Mutating a minibinder against an ABM domain-containing protein

The starting design is a 63-residue minibinder that rests a three-stranded sheet and a helix against its target, an ABM domain-containing protein.

Target sequence: MTAVAVLRARAGREAEMREQARSMVAASLAEPGCLSYRNYVDPDDPRAWVVVEEWETREAFEAHLASPHLARSLERTAELLDGPPELRVLTAAG

Starting design: MFRASIDEIELAGKPFYKLTIIIEDDDGNVETIFSIAPANPESRKNLDEFIKRNLRRYLRRRQ

Computed backbone of the complex, before any changes:
């Protein structure tokens, strides 16, 4: 199961947003069912930050959404983002 | 089809809004878009605007 999150930083808050997003990696990788958790930058847009996540099951992903470290991250990044985060879920056919 | 809903959920003892947008094209392909934000009036306003932007994009594609 693949999830893609797109974050767009407010102008001038890019470094703060990136630091907060990076702090999620170790905790997310330690979660049961996390297969990968990778950050990407858009070389043409310094405000964009993309996370590509792989989860073993839908249940593992839903547990991630309920985690304390995600809740903390969402609170801390709310003032750093230019609009809400966009999350897409892609399901492999089999 | 374009469907959007906002639910209030509890994460780590605190309230959040969870937005779900479901888009189905004429071929039956389904796309799901989520967003999650702390539950407060500013976040709700931003989520409402996010829904409107996605609806406009969807309608332009079908014209």

The binder's third strand pairs with the target strand around L87. Its first two strands reach the target's helical surface from E62 to E75, and its helix lies over target P84 and E86. Every structure and binding effect described here comes from computation, not measurement. Each mutant is built from and compared with the working design, the best binder so far, which is initially the starting design.

1. Binder L11, in the first strand, rests against target A66 and A71. What does L11F do?

Prediction: The mutant is predicted to bind far more weakly and is dropped. It has no reliable modelled placement, but a rigid ring may fit poorly where leucine meets these small helical residues.

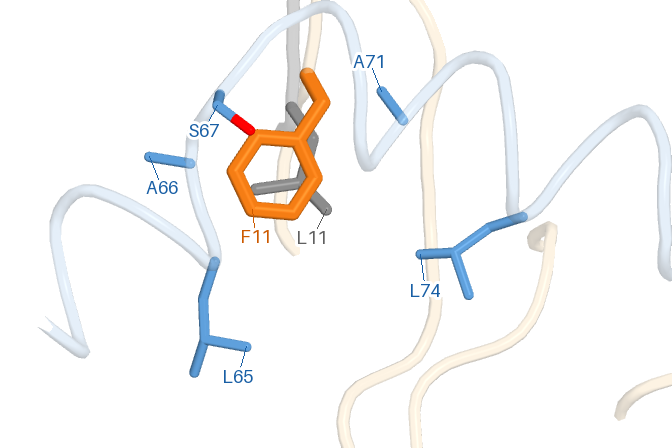
L11F overlaid on the working design's pose, with the old side chain gray, the new one orange, and target residues including A66 and A71 blue. In every panel, a dashed line is a polar contact in that particular model; the text goes by what most predictions agree on, which may be fewer bonds.

2. In the second strand, binder F16 covers target A71, L74 and E75. How does F16T fare?

Prediction: This mutation is computed to be strongly unfavorable, so F16 stays. The new contacts are uncertain, though a small, polar threonine probably cannot cover the helix as the ring does.

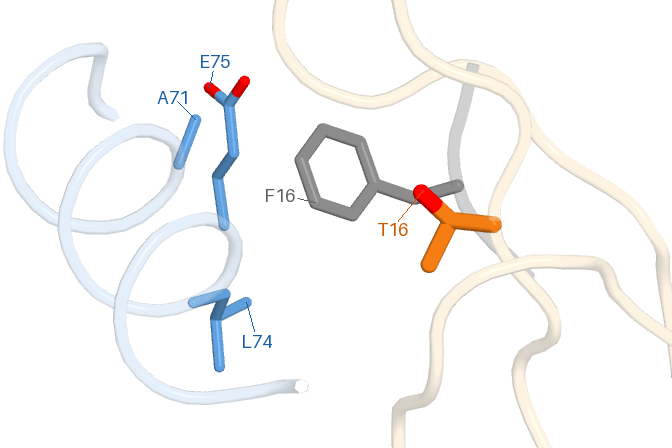
F16T beside target A71, L74 and E75.

3. Binder loop residue A12 touches target P68, while P38, in the binder's third strand, meets target E75 and A78. What follows from A12R with P38W?

Prediction: The pair is predicted to bind much worse and is discarded. No clear binding arrangement emerges. Both mutations add bulk at close contacts, so either could be responsible.

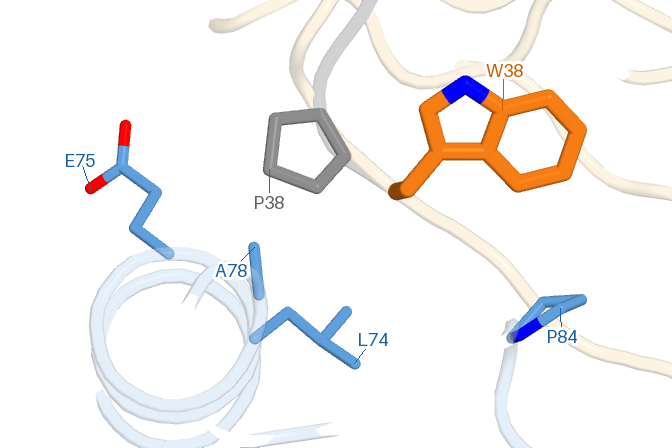
P38W overlaid on the working design's pose, near target L74, E75, A78 and P84.

4. Binder F34, in the third strand, shares a backbone hydrogen bond with target L87 and lies against target L87 and V89. What is the effect of F34R?

Prediction: The mutant is predicted to bind more weakly, and F34 remains. Its position on the target is uncertain; a charged side chain plausibly suits this nonpolar patch poorly.

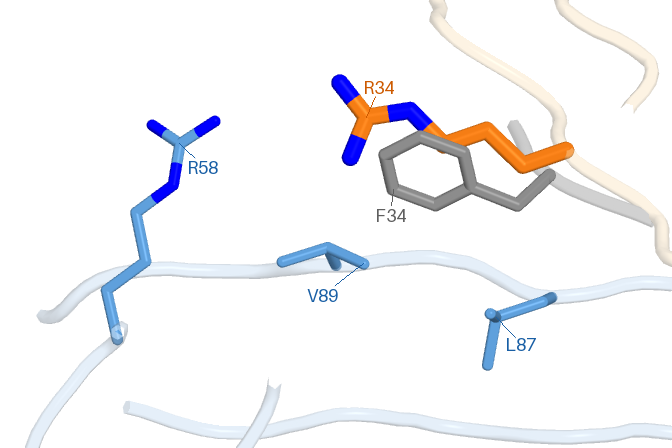
F34R with target R58, L87 and V89.

5. Binder L11 contacts target A66 and A71, and F50, in the binder's helix, contacts target P84 and E86. What happens with L11K and F50L together?

Prediction: The combination is computed to be highly unfavorable and is not kept. The complex cannot be modelled with confidence. Given L11F, losing that leucine is a reasonable suspect, but the effect of F50L cannot be separated out.

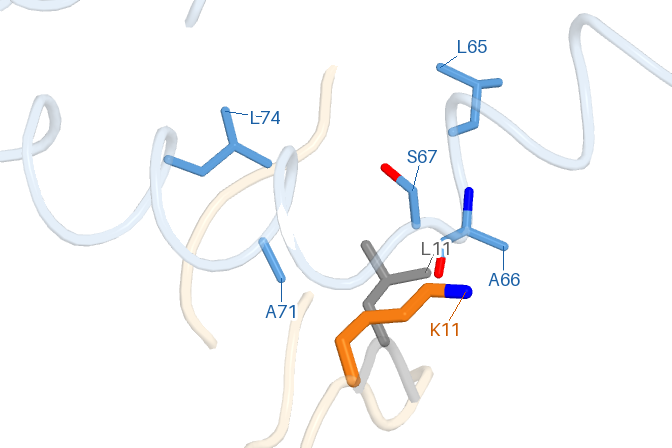
L11K among target L65, A66, A71 and L74.

6. On the binder's helix, N46 only grazes target P84. How does N46Y compare?

Prediction: It is predicted to bind worse and is set aside. The tyrosine lies against target G83 and P84, and binder A37 also reaches P84, but binder F50 loses it. Binder F34 shifts its packing from target L87 to F61 and L65. This rearrangement may cost more than the added contact supplies.

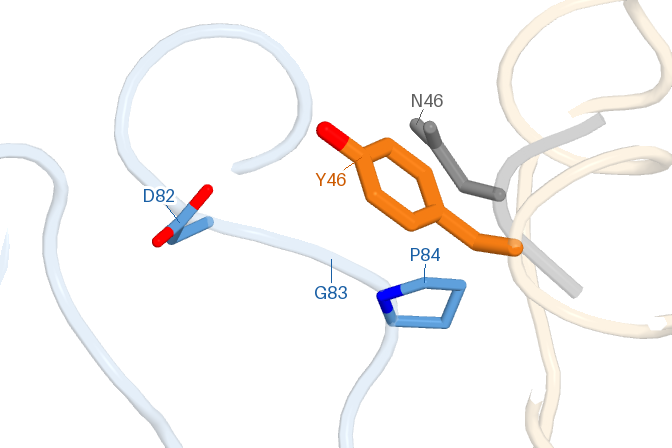
N46Y beside target D82, G83 and P84.

7. Binder A12 sits against target P68, and binder helix residue R53 has only marginal contact with target P84. What do A12W and R53G do jointly?

Prediction: The mutant is predicted to bind far more weakly, so neither is retained. With no dependable structure, possible causes include crowding by tryptophan at the loop and loosening of the helix by glycine.

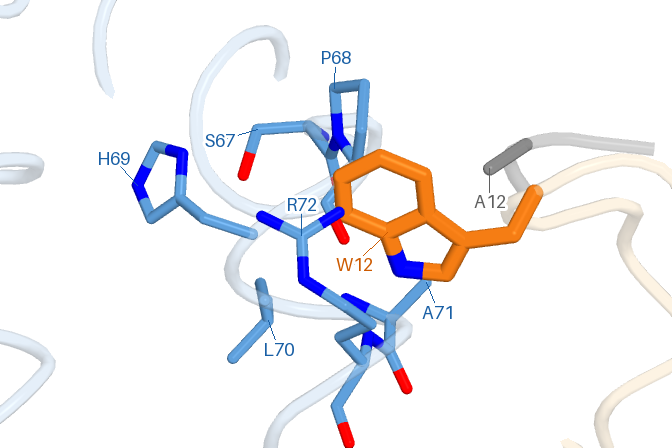
A12W overlaid on the working design's pose, with target residues S67 through R72.

8. Binder I33, in the third strand, lies across target E86 and R88. What does I33K bring?

Prediction: The mutation is computed to be unfavorable and is dropped. Its contacts are unresolved. Lysine could pair with target E86, but it may also repel target R88, and it sacrifices a branched side chain that favors strands.

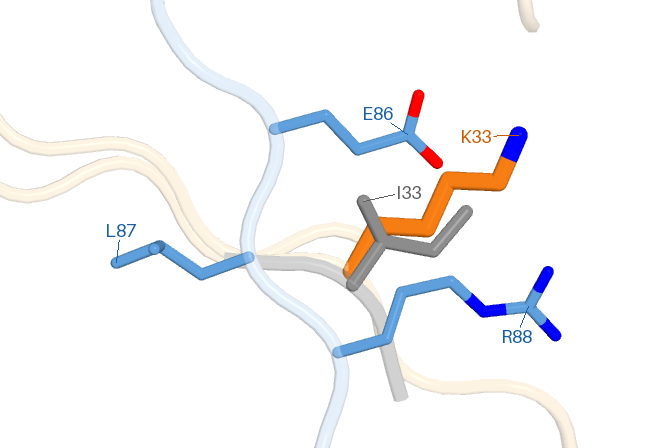
I33K opposite target E86, L87 and R88.

9. Binder L11 and A12 together cover target A66, P68 and A71. How does L11W with A12M turn out?

Prediction: This mutant is predicted to bind much worse, leaving the working design unchanged. It finds no convincing placement. Neither mutation is isolated, although the result fits the idea that binder position 11 has little room for a ring.

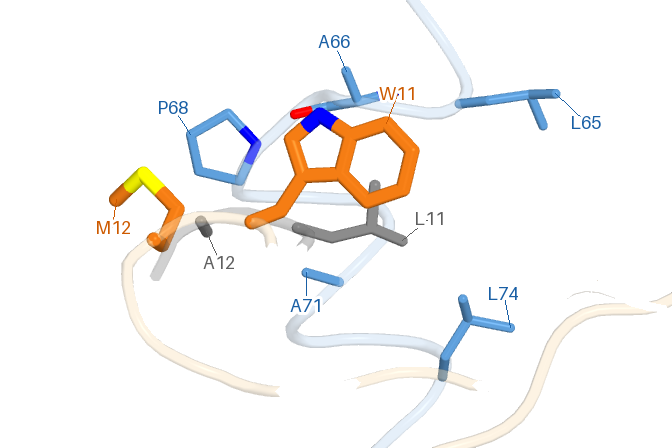
L11W and A12M overlaid on the working design's pose, near target A66, P68 and A71.

10. Binder F34 pairs with the backbone of target L87 and touches target L87 and V89. What comes of adding a hydroxyl through F34Y?

Prediction: The mutant is predicted to bind far more tightly and becomes the working design. Y34 keeps the backbone pairing, hydrogen bonds to target R58 and E62, and nestles against target F61, L65 and V89. Binder T32 also gains contact with V89. Tyrosine probably suits a site that is nonpolar around the ring and polar at its tip.

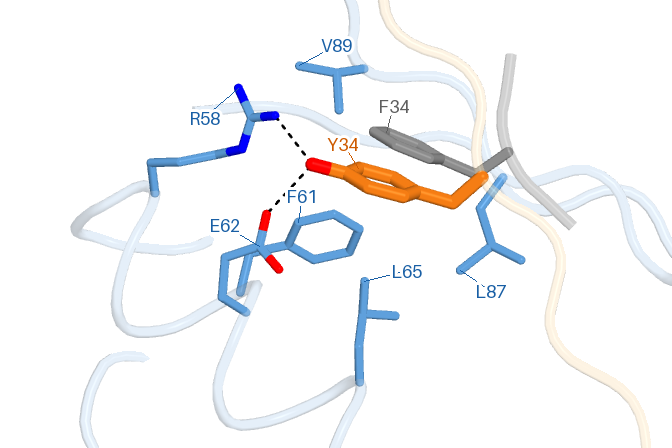
F34Y with target R58, F61, E62, L65, L87 and V89.

11. Binder helix residue N54 just brushes target R88. What does N54E change?

Prediction: The mutation is computed to be roughly neutral and is not adopted. The glutamate forms a salt bridge with target R88 but also approaches target E86, so attraction and repulsion may cancel.

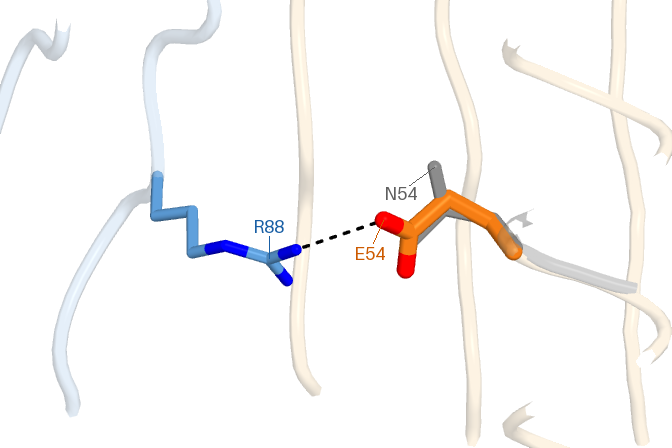
N54E near target R88.

12. Binder A12 meets target P68 from its loop. What does A12W do alone?

Prediction: The mutant is predicted to bind worse, so alanine stays. Tryptophan still rests on target P68 and gains no other partner. The contacts do not explain the loss, though the loop may accommodate a small residue more easily.

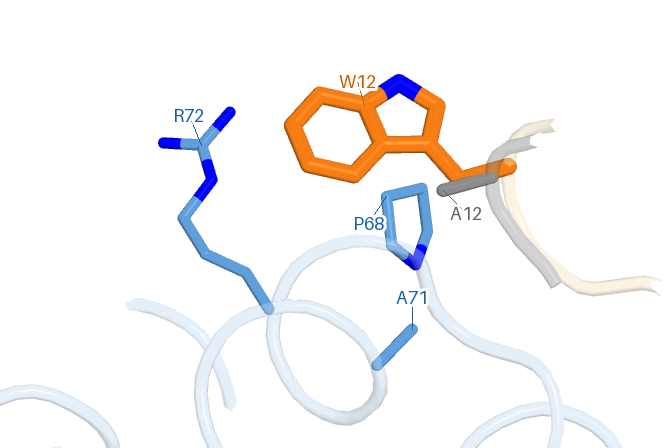
A12W beside target P68, A71 and R72.

13. In the third strand, binder I36 presses against target L65 and L74. How does I36P fare?

Prediction: Proline is computed to be very unfavorable here and is rejected. It touches target L74, P85 and L87 but loses L65. Its constrained backbone and missing amide hydrogen probably also disturb the strand.

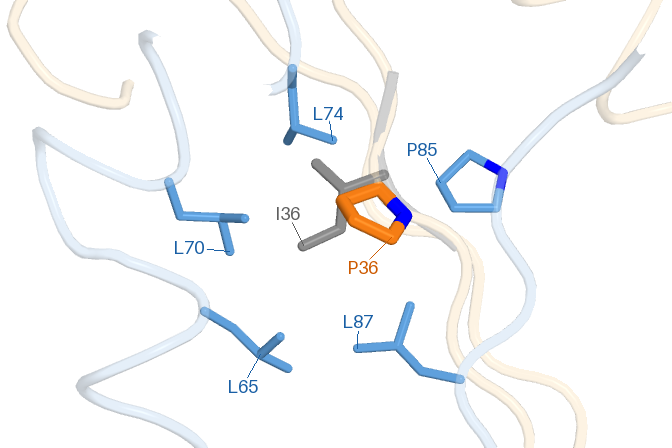
I36P among target L65, L70, L74, P85 and L87.

14. Binder I36 still contacts target L65 and L74. What is the result of I36L, which moves the side chain's branch point?

Prediction: This mutant is predicted to bind better, and I36L joins F34Y in the working design. Leucine keeps the same partners, while binder Y34 gains packing against target R58. A better match of shape to the nonpolar patch is the likely reason.

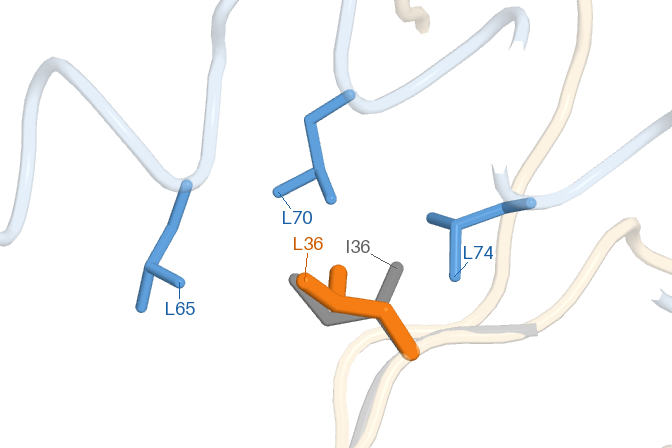
I36L with target L65, L70 and L74.

15. Binder helix residue E42, paired with target R10 at the start, has no consistent partner in the working design. Binder F50 touches target P84 and E86. What happens with E42R and F50M?

Prediction: The pair is computed to be favorable, and both are carried forward. R42 hydrogen bonds to the backbone of target A78 and L81, despite the nearby positive charge of target R10. M50 retains contact with target E86 only. Binder I33 gains packing against target E86, binder R57 forms a salt bridge to it, and binder A37 meets target P84. The new hydrogen bonds, the more flexible methionine or both could account for the gain.

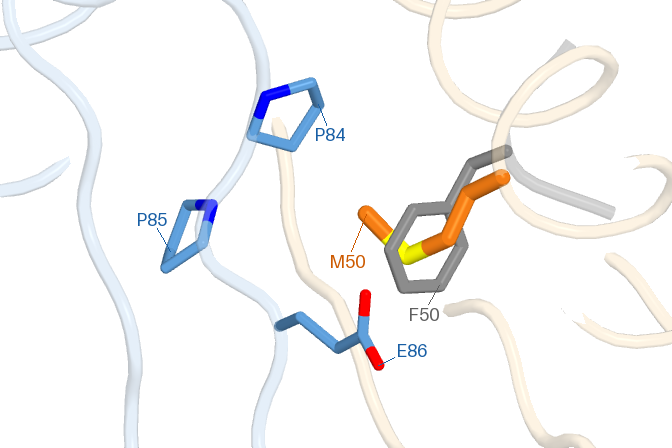
F50M beside target P84, P85 and E86.

16. Binder V30, in the third strand, scarcely reaches target T91, and binder loop residue N40 has no lasting target contact. What do V30T and N40R do together?

Prediction: The mutant is predicted to bind far more weakly and is discarded. No trustworthy complex emerges, and the sparse original contacts offer no explanation.

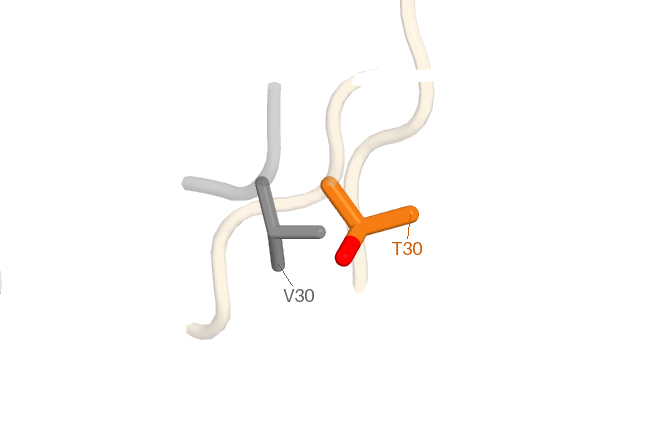
V30T overlaid on the working design's pose, with no target residue close enough to draw.

17. Binder V30 lies at the fringe of target T91. How does V30T behave by itself?

Prediction: It is predicted to bind about as well, and valine is kept. Threonine makes the same glancing contact. This suggests that the preceding loss comes from N40R, alone or in combination with V30T.

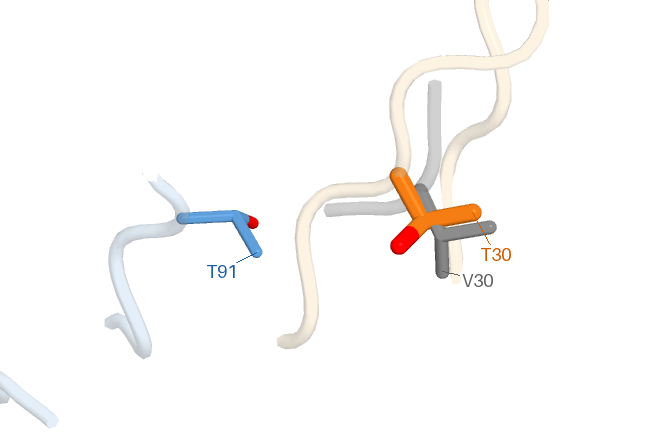
V30T near target T91.

18. From the binder's helix, L47 leans on target P84. What is the effect of L47F?

Prediction: The mutation is computed to be unfavorable, so L47 remains. Phenylalanine still meets target P84, but binder A37 loses that contact, and the salt bridge from binder R57 to target E86 disappears. The larger ring may nudge neighboring parts of the interface apart.

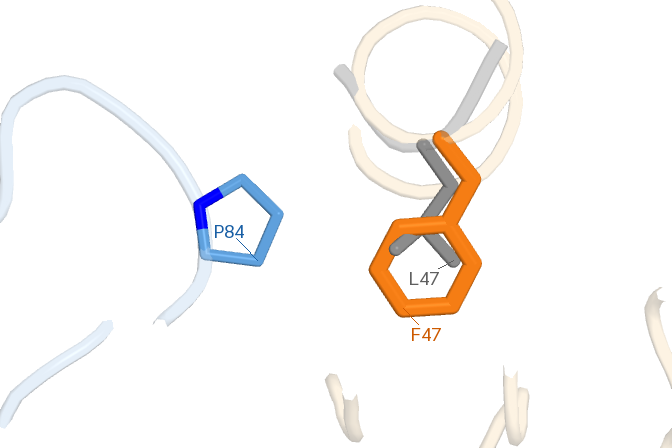
L47F beside target P84.

19. Binder helix residue S43 has no regular partner on the target. What does S43F do?

Prediction: Computed binding is essentially unchanged, and the mutation is not taken up. The ring reaches target A78 and P84. Binder R57 loses its salt bridge with target E86, while binder R61 is no longer near the like charge of target R88. These gains and losses plausibly balance.

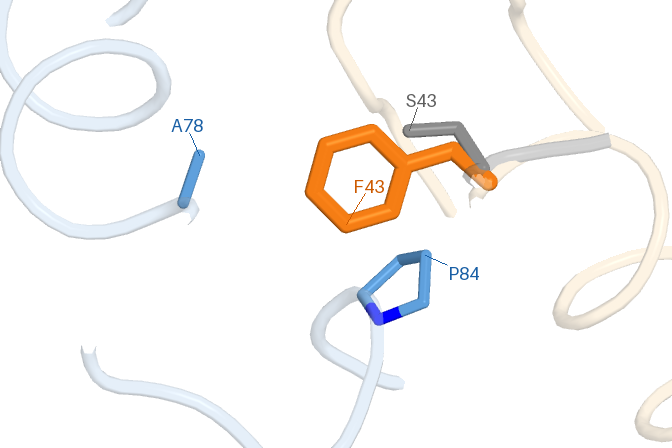
S43F with target A78 and P84.

The best design overall carries F34Y, I36L, E42R and F50M. It is predicted to bind far more tightly than the starting design, and its interface is modelled with confidence.

Final design: MFRASIDEIELAGKPFYKLTIIIEDDDGNVETIYSLAPANPRSRKNLDEMIKRNLRRYLRRRQ

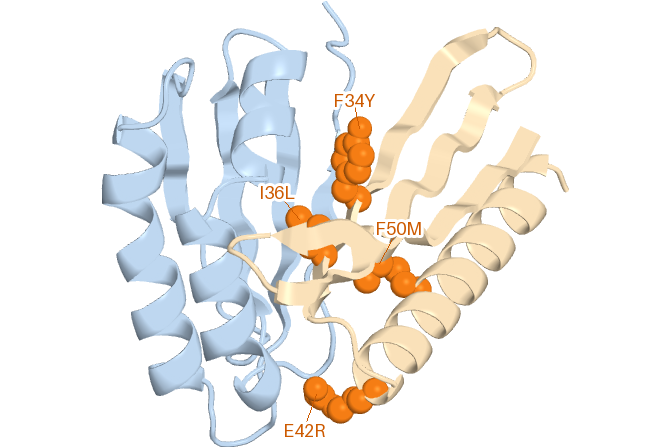
The final complex, with the target pale blue, the binder pale orange, and the side chains that differ from the start as orange spheres.

Against this target, the predictions favor a binder strand that pairs with the backbone of target L87 and V89 while its side chains reach the adjacent helices. The clearest preference is tyrosine at binder position 34, with its ring against target F61, L65 and V89 and its hydroxyl toward target R58 and E62. At binder position 36, leucine suits target L65 and L74 better than isoleucine does.

Around that center, the predictions favor keeping the binder's hydrophobic contacts: a mid-sized L11 and an aromatic F16 on the target's helical surface, a small A12 at target P68, a branched I33 across target E86 and R88, and L47 on target P84. In the binder's helix, R42 and M50 are favored as a pair, with their separate contributions unknown.

The predictions argue against proline at binder position 36, positive charge at 33 or 34, a small polar residue at 16, and aromatic rings at 11, 12, 46 or 47. Arginine at binder position 40 is also suspect. An added contact, as with N54E or S43F, brings no predicted benefit when it appears to be offset by a nearby repulsion or a lost interaction.